The target is calmodulin-like protein 4 from Cyclostomata.

Target sequence: MANLLSQQDINEYKECFSLHDARARGRVPAAELLTIMRCLGACPTPAEADAHLRAHSIGRSGELDFSTFLAIMHAQRQRERPEREILAAFRALDPRRRGFVTAAELRGKLTRMGERMRPSEVDEMLREANVPAQGVVRYEAFVASVLLPAPDYK

Starting minibinder sequence: SDDEDAADDAAIAALLQQFRDILGQAEFLRLADLRQALRRALEARAGEGGDEVDELTVSFLYVSLRLARMQRRGYRLFQQIVAIRRRMRRRR

Folding the sequences together gives this model.
Amino acid sequence: MANLLSQQDINEYKECFSLHDARARGRVPAAELLTIMRCLGACPTPAEADAHLRAHSIGRSGELDFSTFLAIMHAQRQRERPEREILAAFRALDPRRRGFVTAAELRGKLTRMGERMRPSEVDEMLREANVPAQGVVRYEAFVASVLLPAPDYK
Amino acid sequence: SDDEDAADDAAIAALLQQFRDILGQAEFLRLADLRQALRRALEARAGEGGDEVDELTVSFLYVSLRLARMQRRGYRLFQQIVAIRRRMRRRR
């Protein structure tokens, strides 16, 4: 037996699914699968979405019903651990285990390492998260606030 | 009225286009690539934190947070469309 979503989560998934059900037939084009999944908090690649469709014998030009969409979302969500992974990344930046990184530390790392973001991009990201320039990112709460809520599975 | 329904349909179409543009971004592929590269770098280093691991960790964090922003924006667009649809139904 697959785990059951709460009725509230089912209703939300159905509302998003139905945006792409133009004829109200209970079916959406397979081409919309990625978009619907990403809106609801999953991060599939096109290859992962194609694999899901193949597992349900649906071609790229085909359609899927809501029960199939639920099964695909369940399978994808079992593979993804976004909160855990982002927290692990923050903990790697906080070896003293303070539970936070300062906005200055985060800005410095994002602009000087990795993708080397423009300072304006970092400032915009922090501003949207309500982190003042002289403040801190308490990353356990921060990650919980920026991710879409996880569905309530048993 | 026909004028109100036409305006709402146009608003929904515009919001749906923005929704598709945001959630179709290539950054979702970038995240998967970074996750795999970080995993391989950690395995190759036997868990020792090197400059490559630090660079990949920062890149992974950046892309992950940017994707969370994009998903939240897409979710807000979805909520706006639902609100318009509810308003249209109430006119009947």
């Amino acid at each position: 037996m697959a785990n059951l979503l709460s009725q509230q989560d089912i209703n939300e998934y159905k509302e998003c699914f139905s945006l792409h059900d133009a004829r109200a037939r209970g079916r959406v084009p397979a081409a919309e699968l990625l978009t619907i999944m990403r809106c609801l908090g999953a991060c599939p690649t096109p290859a992962e979405a194609d694999a899901h469709l193949r597992a349900h014998s649906i071609g790229r030009s085909g359609e899927l019903d809501f029960s199939t969409f639920l099964a695909i979302m369940h399978a994808q969500r079992q593979r993804e651990r976004p909160e855990r992974e982002i927290l692990a990344a923050f903990r790697a930046l906080d070896p003293r285990r303070r539970g936070f990184v300062t906005a200055a530390e985060l800005r410095g790392k994002l602009t000087r390492m990795g993708e080397r973001m423009r300072p304006s991009e970092v400032d915009e990201m922090l501003r949207e998260a309500n982190v003042p320039a002289q403040g801190v990112v308490r990353y356990e709460a921060f990650v919980a606030s920026v991710l879409l809520p996880a569905p309530d599975y048993k | 009225s026909d004028d109100e329904d036409a305006a709402d349909d146009a608003a929904i179409a515009a919001l749906l286009q923005q929704f598709r543009d945001i959630l179709g971004q290539a950054e979702f592929l970038r995240l998967a690539d970074l996750r795999q590269a970080l995993r391989r770098a950690l395995e190759a280093r036997a868990g020792e934190g090197g400059d490559e691991v630090d660079e990949l960790t920062v890149s992974f964090l950046y892309v992950s947070l940017r994707l969370a922003r994009m998903q939240r924006r897409g979710y807000r667009l979805f909520q706006q469309i639902v609100a318009i649809r509810r308003r249209m139904r109430r006119r009947r």

All structures and outcomes here are computed predictions, with no laboratory measurement behind them.

## Design 1

Q: In the binder's first helix, F19 rests against target H20, T35 and C39. Would you expect F19I to be a gain or a loss for binding?

A: A large predicted gain, and F19I is carried forward. I19 only grazes target T35 and C39, while binder R39 replaces R35 in a salt bridge to target E85. The smaller side chain may let the binder settle differently.

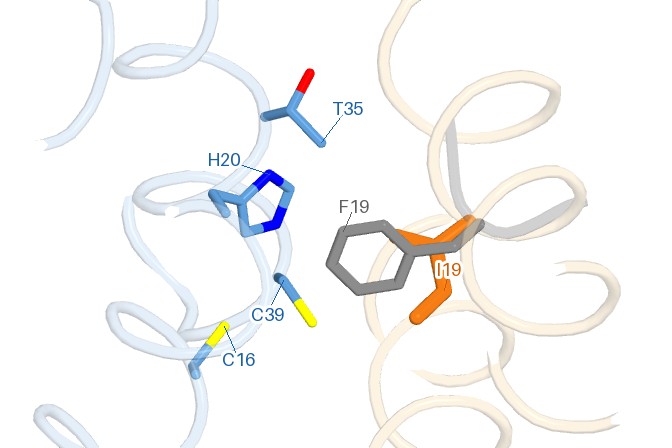
F19I, with the old side chain gray, the new one orange, and target C16, H20, T35 and C39 blue. Throughout, dashed lines are the polar contacts of just the one model drawn; the text goes by what most predictions agree on, which may be fewer bonds.

## Design 2

Q: Binder D54, in the third helix, just brushes target M113. Is predicted binding preserved, improved or reduced following D54E?

A: Preserved, and the mutation is not kept. The longer E54 reaches target K109 for a salt bridge and lies against M113, without evident benefit.

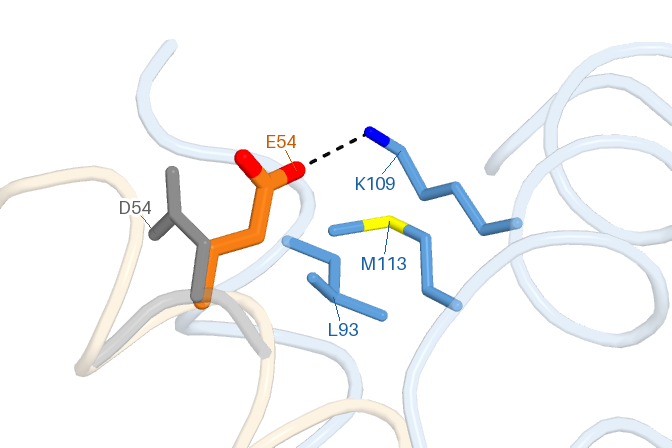
D54E beside target L93, K109 and M113.

## Design 3

Q: Binder L29, in the second helix, touches target P46. Briefly: L29D and binding?

A: Little predicted effect, so the best design so far stands. D29 still touches target P46, suggesting that this contact does not need leucine.

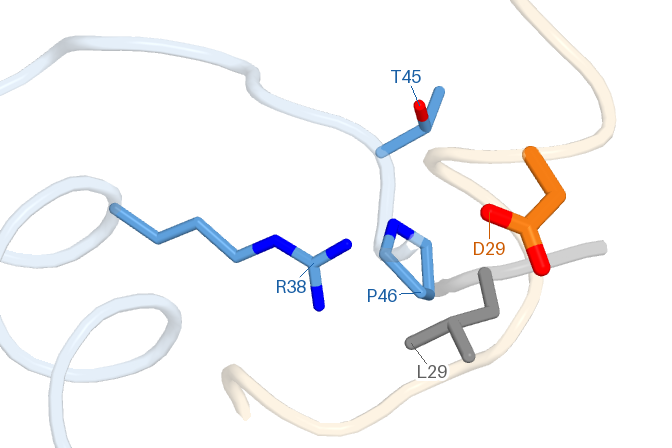
L29D with target R38, T45 and P46.

## Design 4

Q: Binder L23, in the first helix, lies against target R38 and C39, and its backbone hydrogen-bonds to R38. Is L23Y a gain or a loss, in your view?

A: A predicted loss, and it is set aside. Y23 touches target R38 and bonds to its backbone but leaves C39. Binder F28 and L67 also lose target C43, so the bulky ring may displace its neighbours.

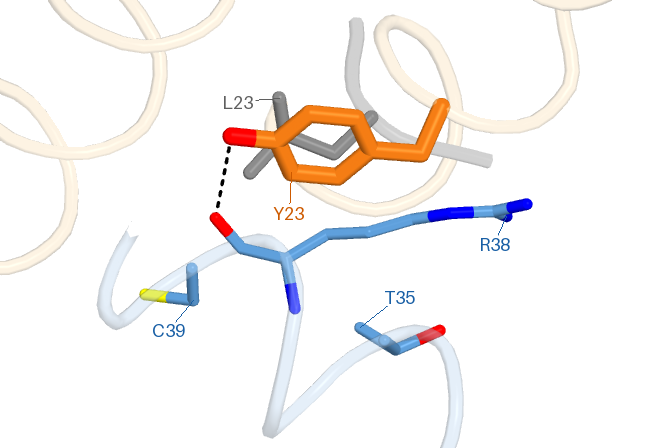
L23Y near target T35, R38 and C39.

## Design 5

Q: Binder Y62, in the third helix, contacts target loop residues E115 and M117. Does Y62A preserve, improve or reduce binding?

A: Predicted binding is preserved, and the best design so far stays. A62 still meets target M117, and binder V63 picks up target E115, perhaps making up for the missing ring.

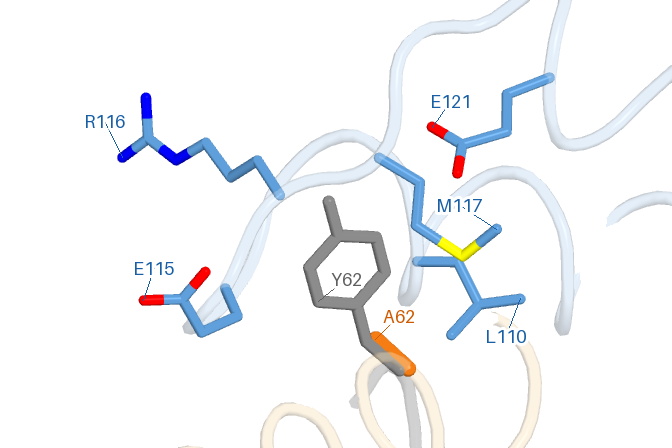
Y62A among target L110, E115, R116, M117 and E121.

## Design 6

Q: Binder S64, in the third helix, sits against target I86. Would you call S64Y a gain or a loss?

A: A loss in modelled binding, so serine stays. Y64 adds target P82 and E85, but binder R39 no longer nestles against E85, and binder L67 leaves target C43. Tyrosine may crowd a spot suited to something small.

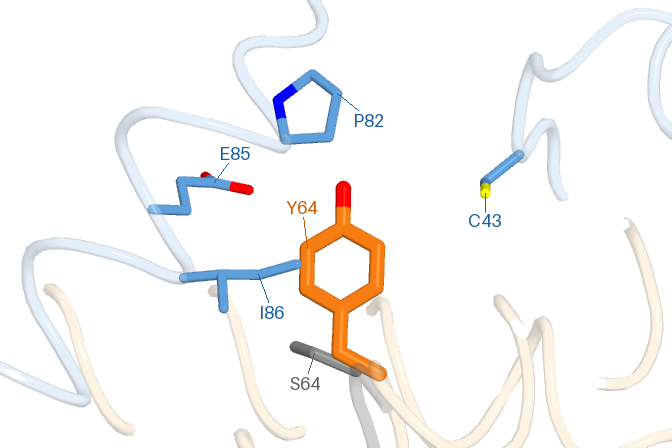
S64Y with target C43, P82, E85 and I86.

## Design 7

Q: Binder L23 touches target R38 and C39. In the third helix, binder T57 meets target A89 and L93, while binder Y75 hydrogen-bonds to target E12 and touches L148. Briefly: L23F, T57I and Y75R together, and binding?

A: They greatly impair predicted binding and are dropped. F23 loses the backbone bond to target R38, I57 adds target A92, and R75 forms a salt bridge with target E12. A ring at 23 may again fit poorly, but no mutation can be singled out.

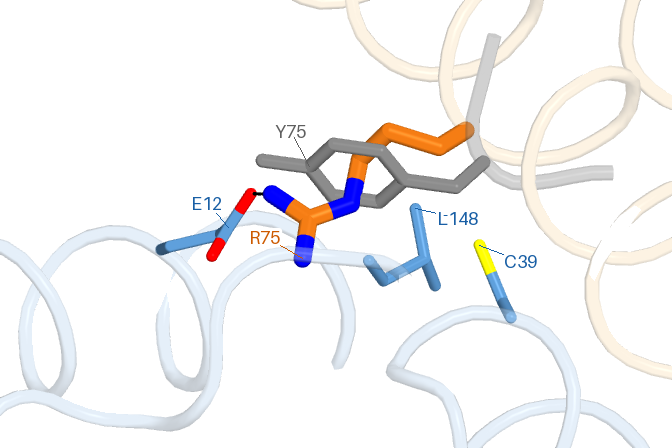
Y75R beside target E12, C39 and L148.

## Design 8

Q: Along the binder's third helix, V58 contacts target L93, K109, L110 and M113, G74 grazes target C39, and I81 meets target L19. Is binding preserved, improved or reduced following V58L, G74M and I81W?

A: Sharply reduced in the prediction, and none is kept. L58 loses target L110, M74 skims target R38, and W81 adds target E15. Binder L23 also loses its backbone bond to target R38. The combined bulk may unseat the binder.

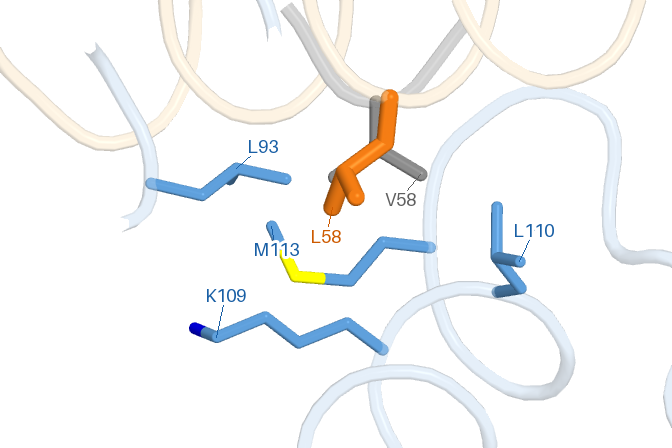
V58L among target L93, K109, L110 and M113.

## Design 9

Q: Binder V82, late in the third helix, rests on target E15. Is V82K a gain or a loss?

A: Seemingly neither; a predicted wash, so valine stays. K82 keeps target E15 and pairs with E12. The cost of drawing charges away from water may offset the new salt bridge.

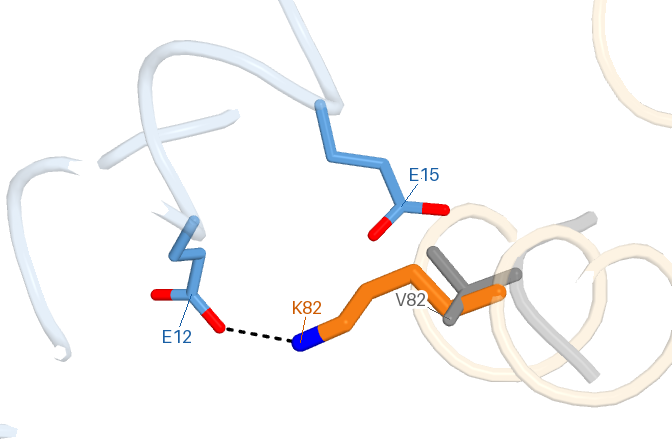
V82K with target E12 and E15.

## Design 10

Q: In the binder's second helix, F28 touches target R38 and C43, and R39 pairs with target E85. Third-helix R66 pairs with target E121. Briefly: F28L, R39P and R66D, and binding?

A: Little computed effect, and none is retained. L28 keeps only target R38, while P39 and D66 make no lasting target contact. The contacts do not explain why these losses are tolerated.

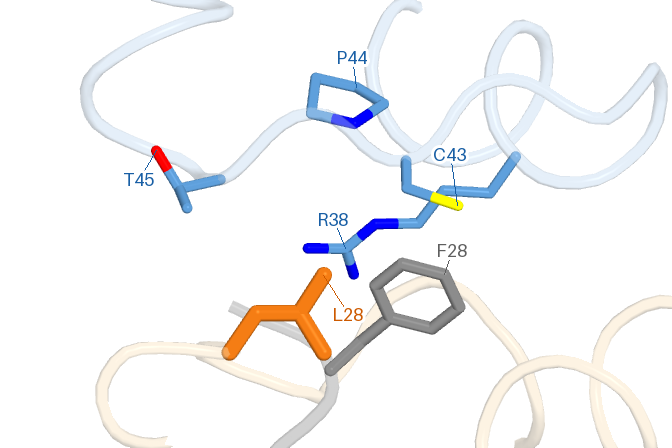
F28L near target R38, C43, P44 and T45, with the old binder laid onto the new pose.

## Design 11

Q: Binder R69, in the third helix, forms salt bridges with target E124 and E128. Is binding preserved, improved or reduced following R69H?

A: Preserved, as modelled, and arginine stays. H69 touches target E124 but makes neither bridge. Binder R72 now pairs with target E128, which may compensate.

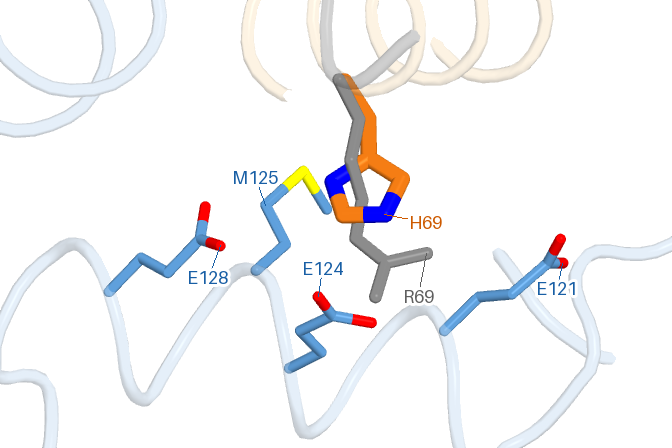
R69H beside target E121, E124, M125 and E128.

## Design 12

Q: Binder D54 brushes target M113, binder S59 skims target G114 and E115, and binder R69 pairs with target E124 and E128. Are D54E, S59E and R69M together a gain or a loss?

A: Neither, by prediction, so the best design so far holds. E54 pairs with target K109, E59 meets target G114, and M69 lies against target E128 and V146. The charge at 69 again looks dispensable.

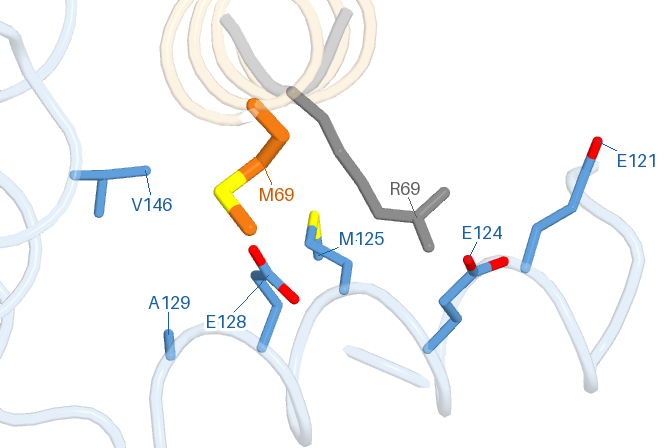
R69M with target E121, E124, M125, E128, A129 and V146.

## Design 13

Q: Binder V58 sits among target L93, K109, L110 and M113. Briefly: V58F and binding?

A: No clear predicted effect, and valine remains. F58 loses target L110 but keeps the other three. This mostly nonpolar patch seems to accept a ring, so size at 58 alone is unlikely to explain design 8.

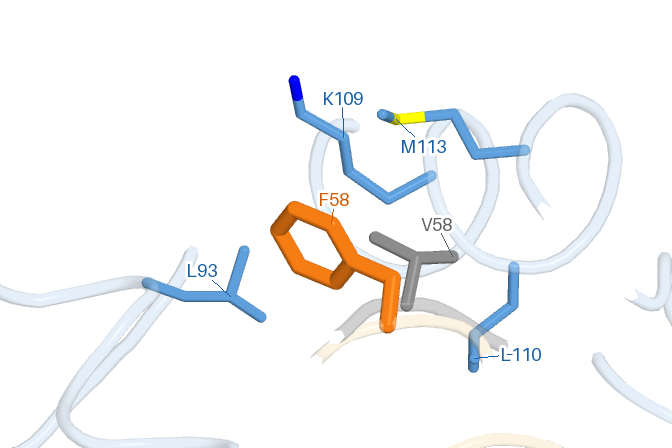
V58F among target L93, K109, L110 and M113.

## Design 14

Q: Binder R39 pairs with target E85, binder L61 in the third helix rests on target A89 and F90, and binder Y75 engages target E12 and L148. Is binding preserved, improved or reduced following R39Q, L61V and Y75G?

A: Predicted binding is greatly reduced, and all three are discarded. Q39 touches target E85 without a salt bridge, V61 keeps only target F90, and G75 has no stable partner. Lost packing at 61 or 75 is a plausible cause, though neither is tested alone.

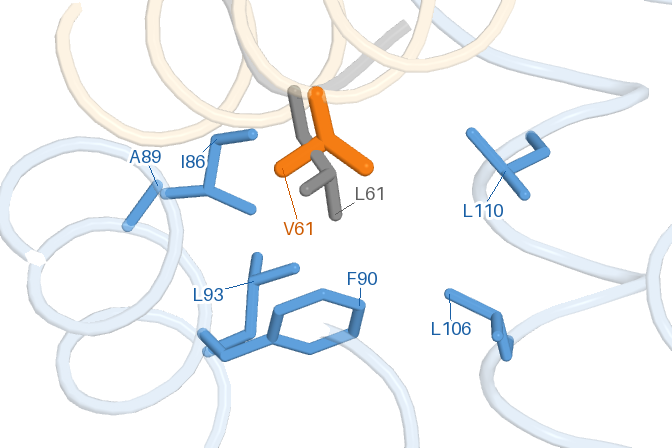
L61V with target I86, A89, F90, L93, L106 and L110.

## Design 15

Q: In the binder's second helix, L34 touches target E115. In the third, E55 meets target M113 and bonds to the G114 backbone, and A68 grazes target V146 and L147. Would you judge L34R, E55D and A68V a gain or a loss?

A: A computed wash, with nothing carried forward. R34 pairs with target E115 and V68 sits closer against target V146 and L147, while the shorter D55 hardly reaches its partners. Gains and losses may cancel.

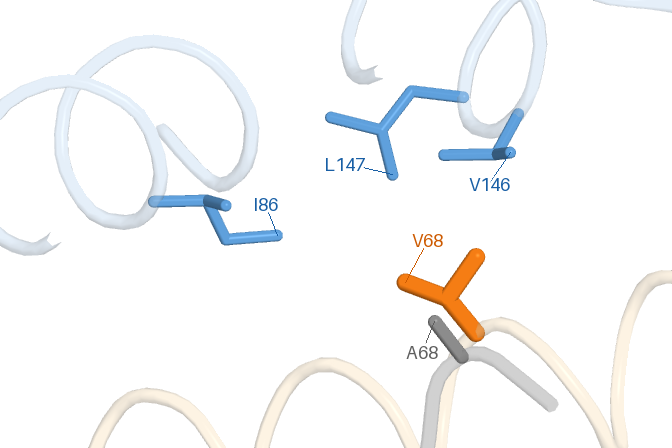
A68V beside target I86, V146 and L147.

## Design 16

Q: Binder L29 touches target P46, binder L34 meets target E115, and binder Y62 contacts target E115 and M117. Briefly: L29D, L34M and Y62A, and binding?

A: They improve predicted binding, and all three join the best design so far. D29 keeps target P46 and adds a salt bridge to R38, M34 keeps target E115, and A62 keeps target M117. L29D and Y62A each change little alone, so the gain may come from L34M or from the combination.

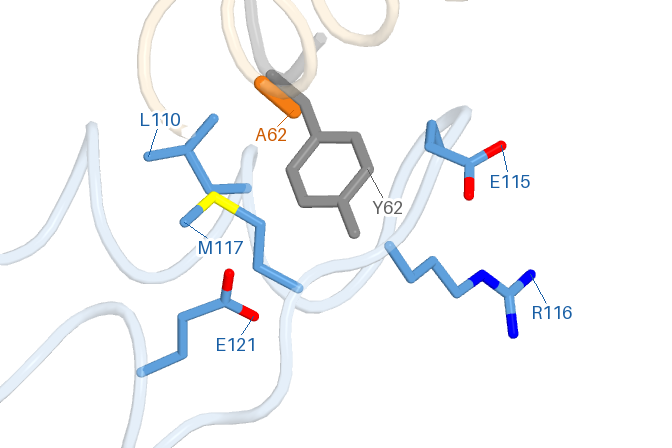
Y62A with target L110, E115, R116, M117 and E121.

## Design 17

Q: Binder F28 lies against target R38 and C43. Is binding preserved, improved or reduced following F28I?

A: Preserved in the prediction, and phenylalanine stays. I28 touches only target R38, but binder R35 gains a hydrogen bond to the backbone of target C43, possibly covering the loss.

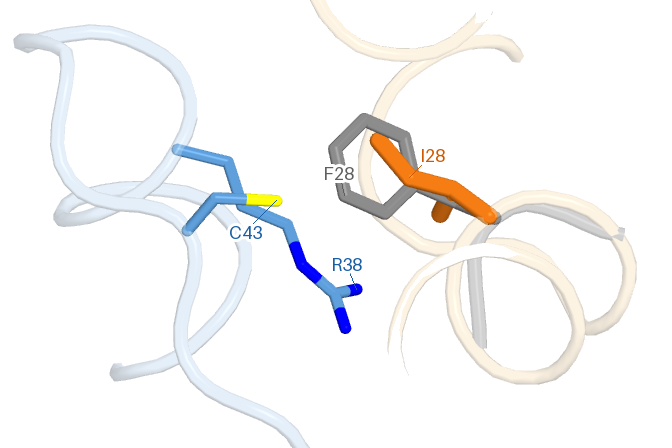
F28I beside target R38 and C43.

## The overall best design

The best design carries F19I, L29D, L34M and Y62A, and its predicted binding is far better than that of the start.

Final sequence: SDDEDAADDAAIAALLQQIRDILGQAEFDRLADMRQALRRALEARAGEGGDEVDELTVSFLAVSLRLARMQRRGYRLFQQIVAIRRRMRRRR

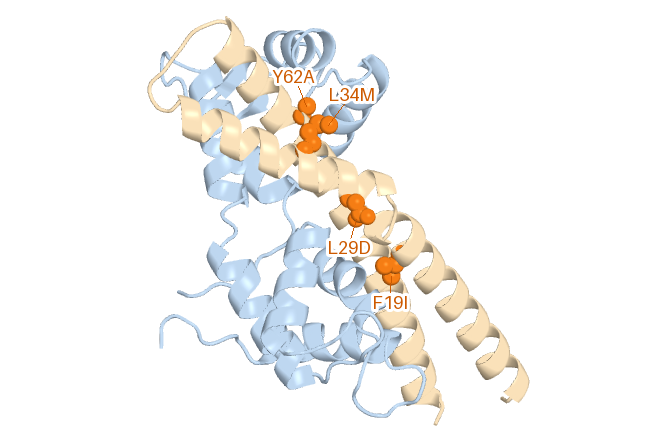
The final complex, with the target pale blue, the binder pale orange and side chains that differ from the start as orange spheres.

## What this target wants

The predictions favor a long third helix with a largely nonpolar face. Binder V58, L61 and L65 cover target A89, F90, L110, M113 and M125, while binder Y75, F78 and I81 cover target E12, C16, L19 and C39. Nearby, binder arginines at 39, 66, 69, 72 and 85 pair with target glutamates, although several salt bridges appear replaceable, and extra ones from 54 or 82 bring no clear gain.

On the binder, the predictions prefer isoleucine to phenylalanine at 19, leucine to tyrosine at 23, and small serine to tyrosine at 64. They also favor acidic D29, flexible M34 and small A62 as a set. Positions 28 and 58 accept either branched or aromatic nonpolar side chains.

Besides rings at 19, 23 and 64, the predictions argue against three combinations whose individual culprits remain unknown: L23F with T57I and Y75R, enlarging 58, 74 and 81 together, and trimming L61 and Y75 alongside R39Q.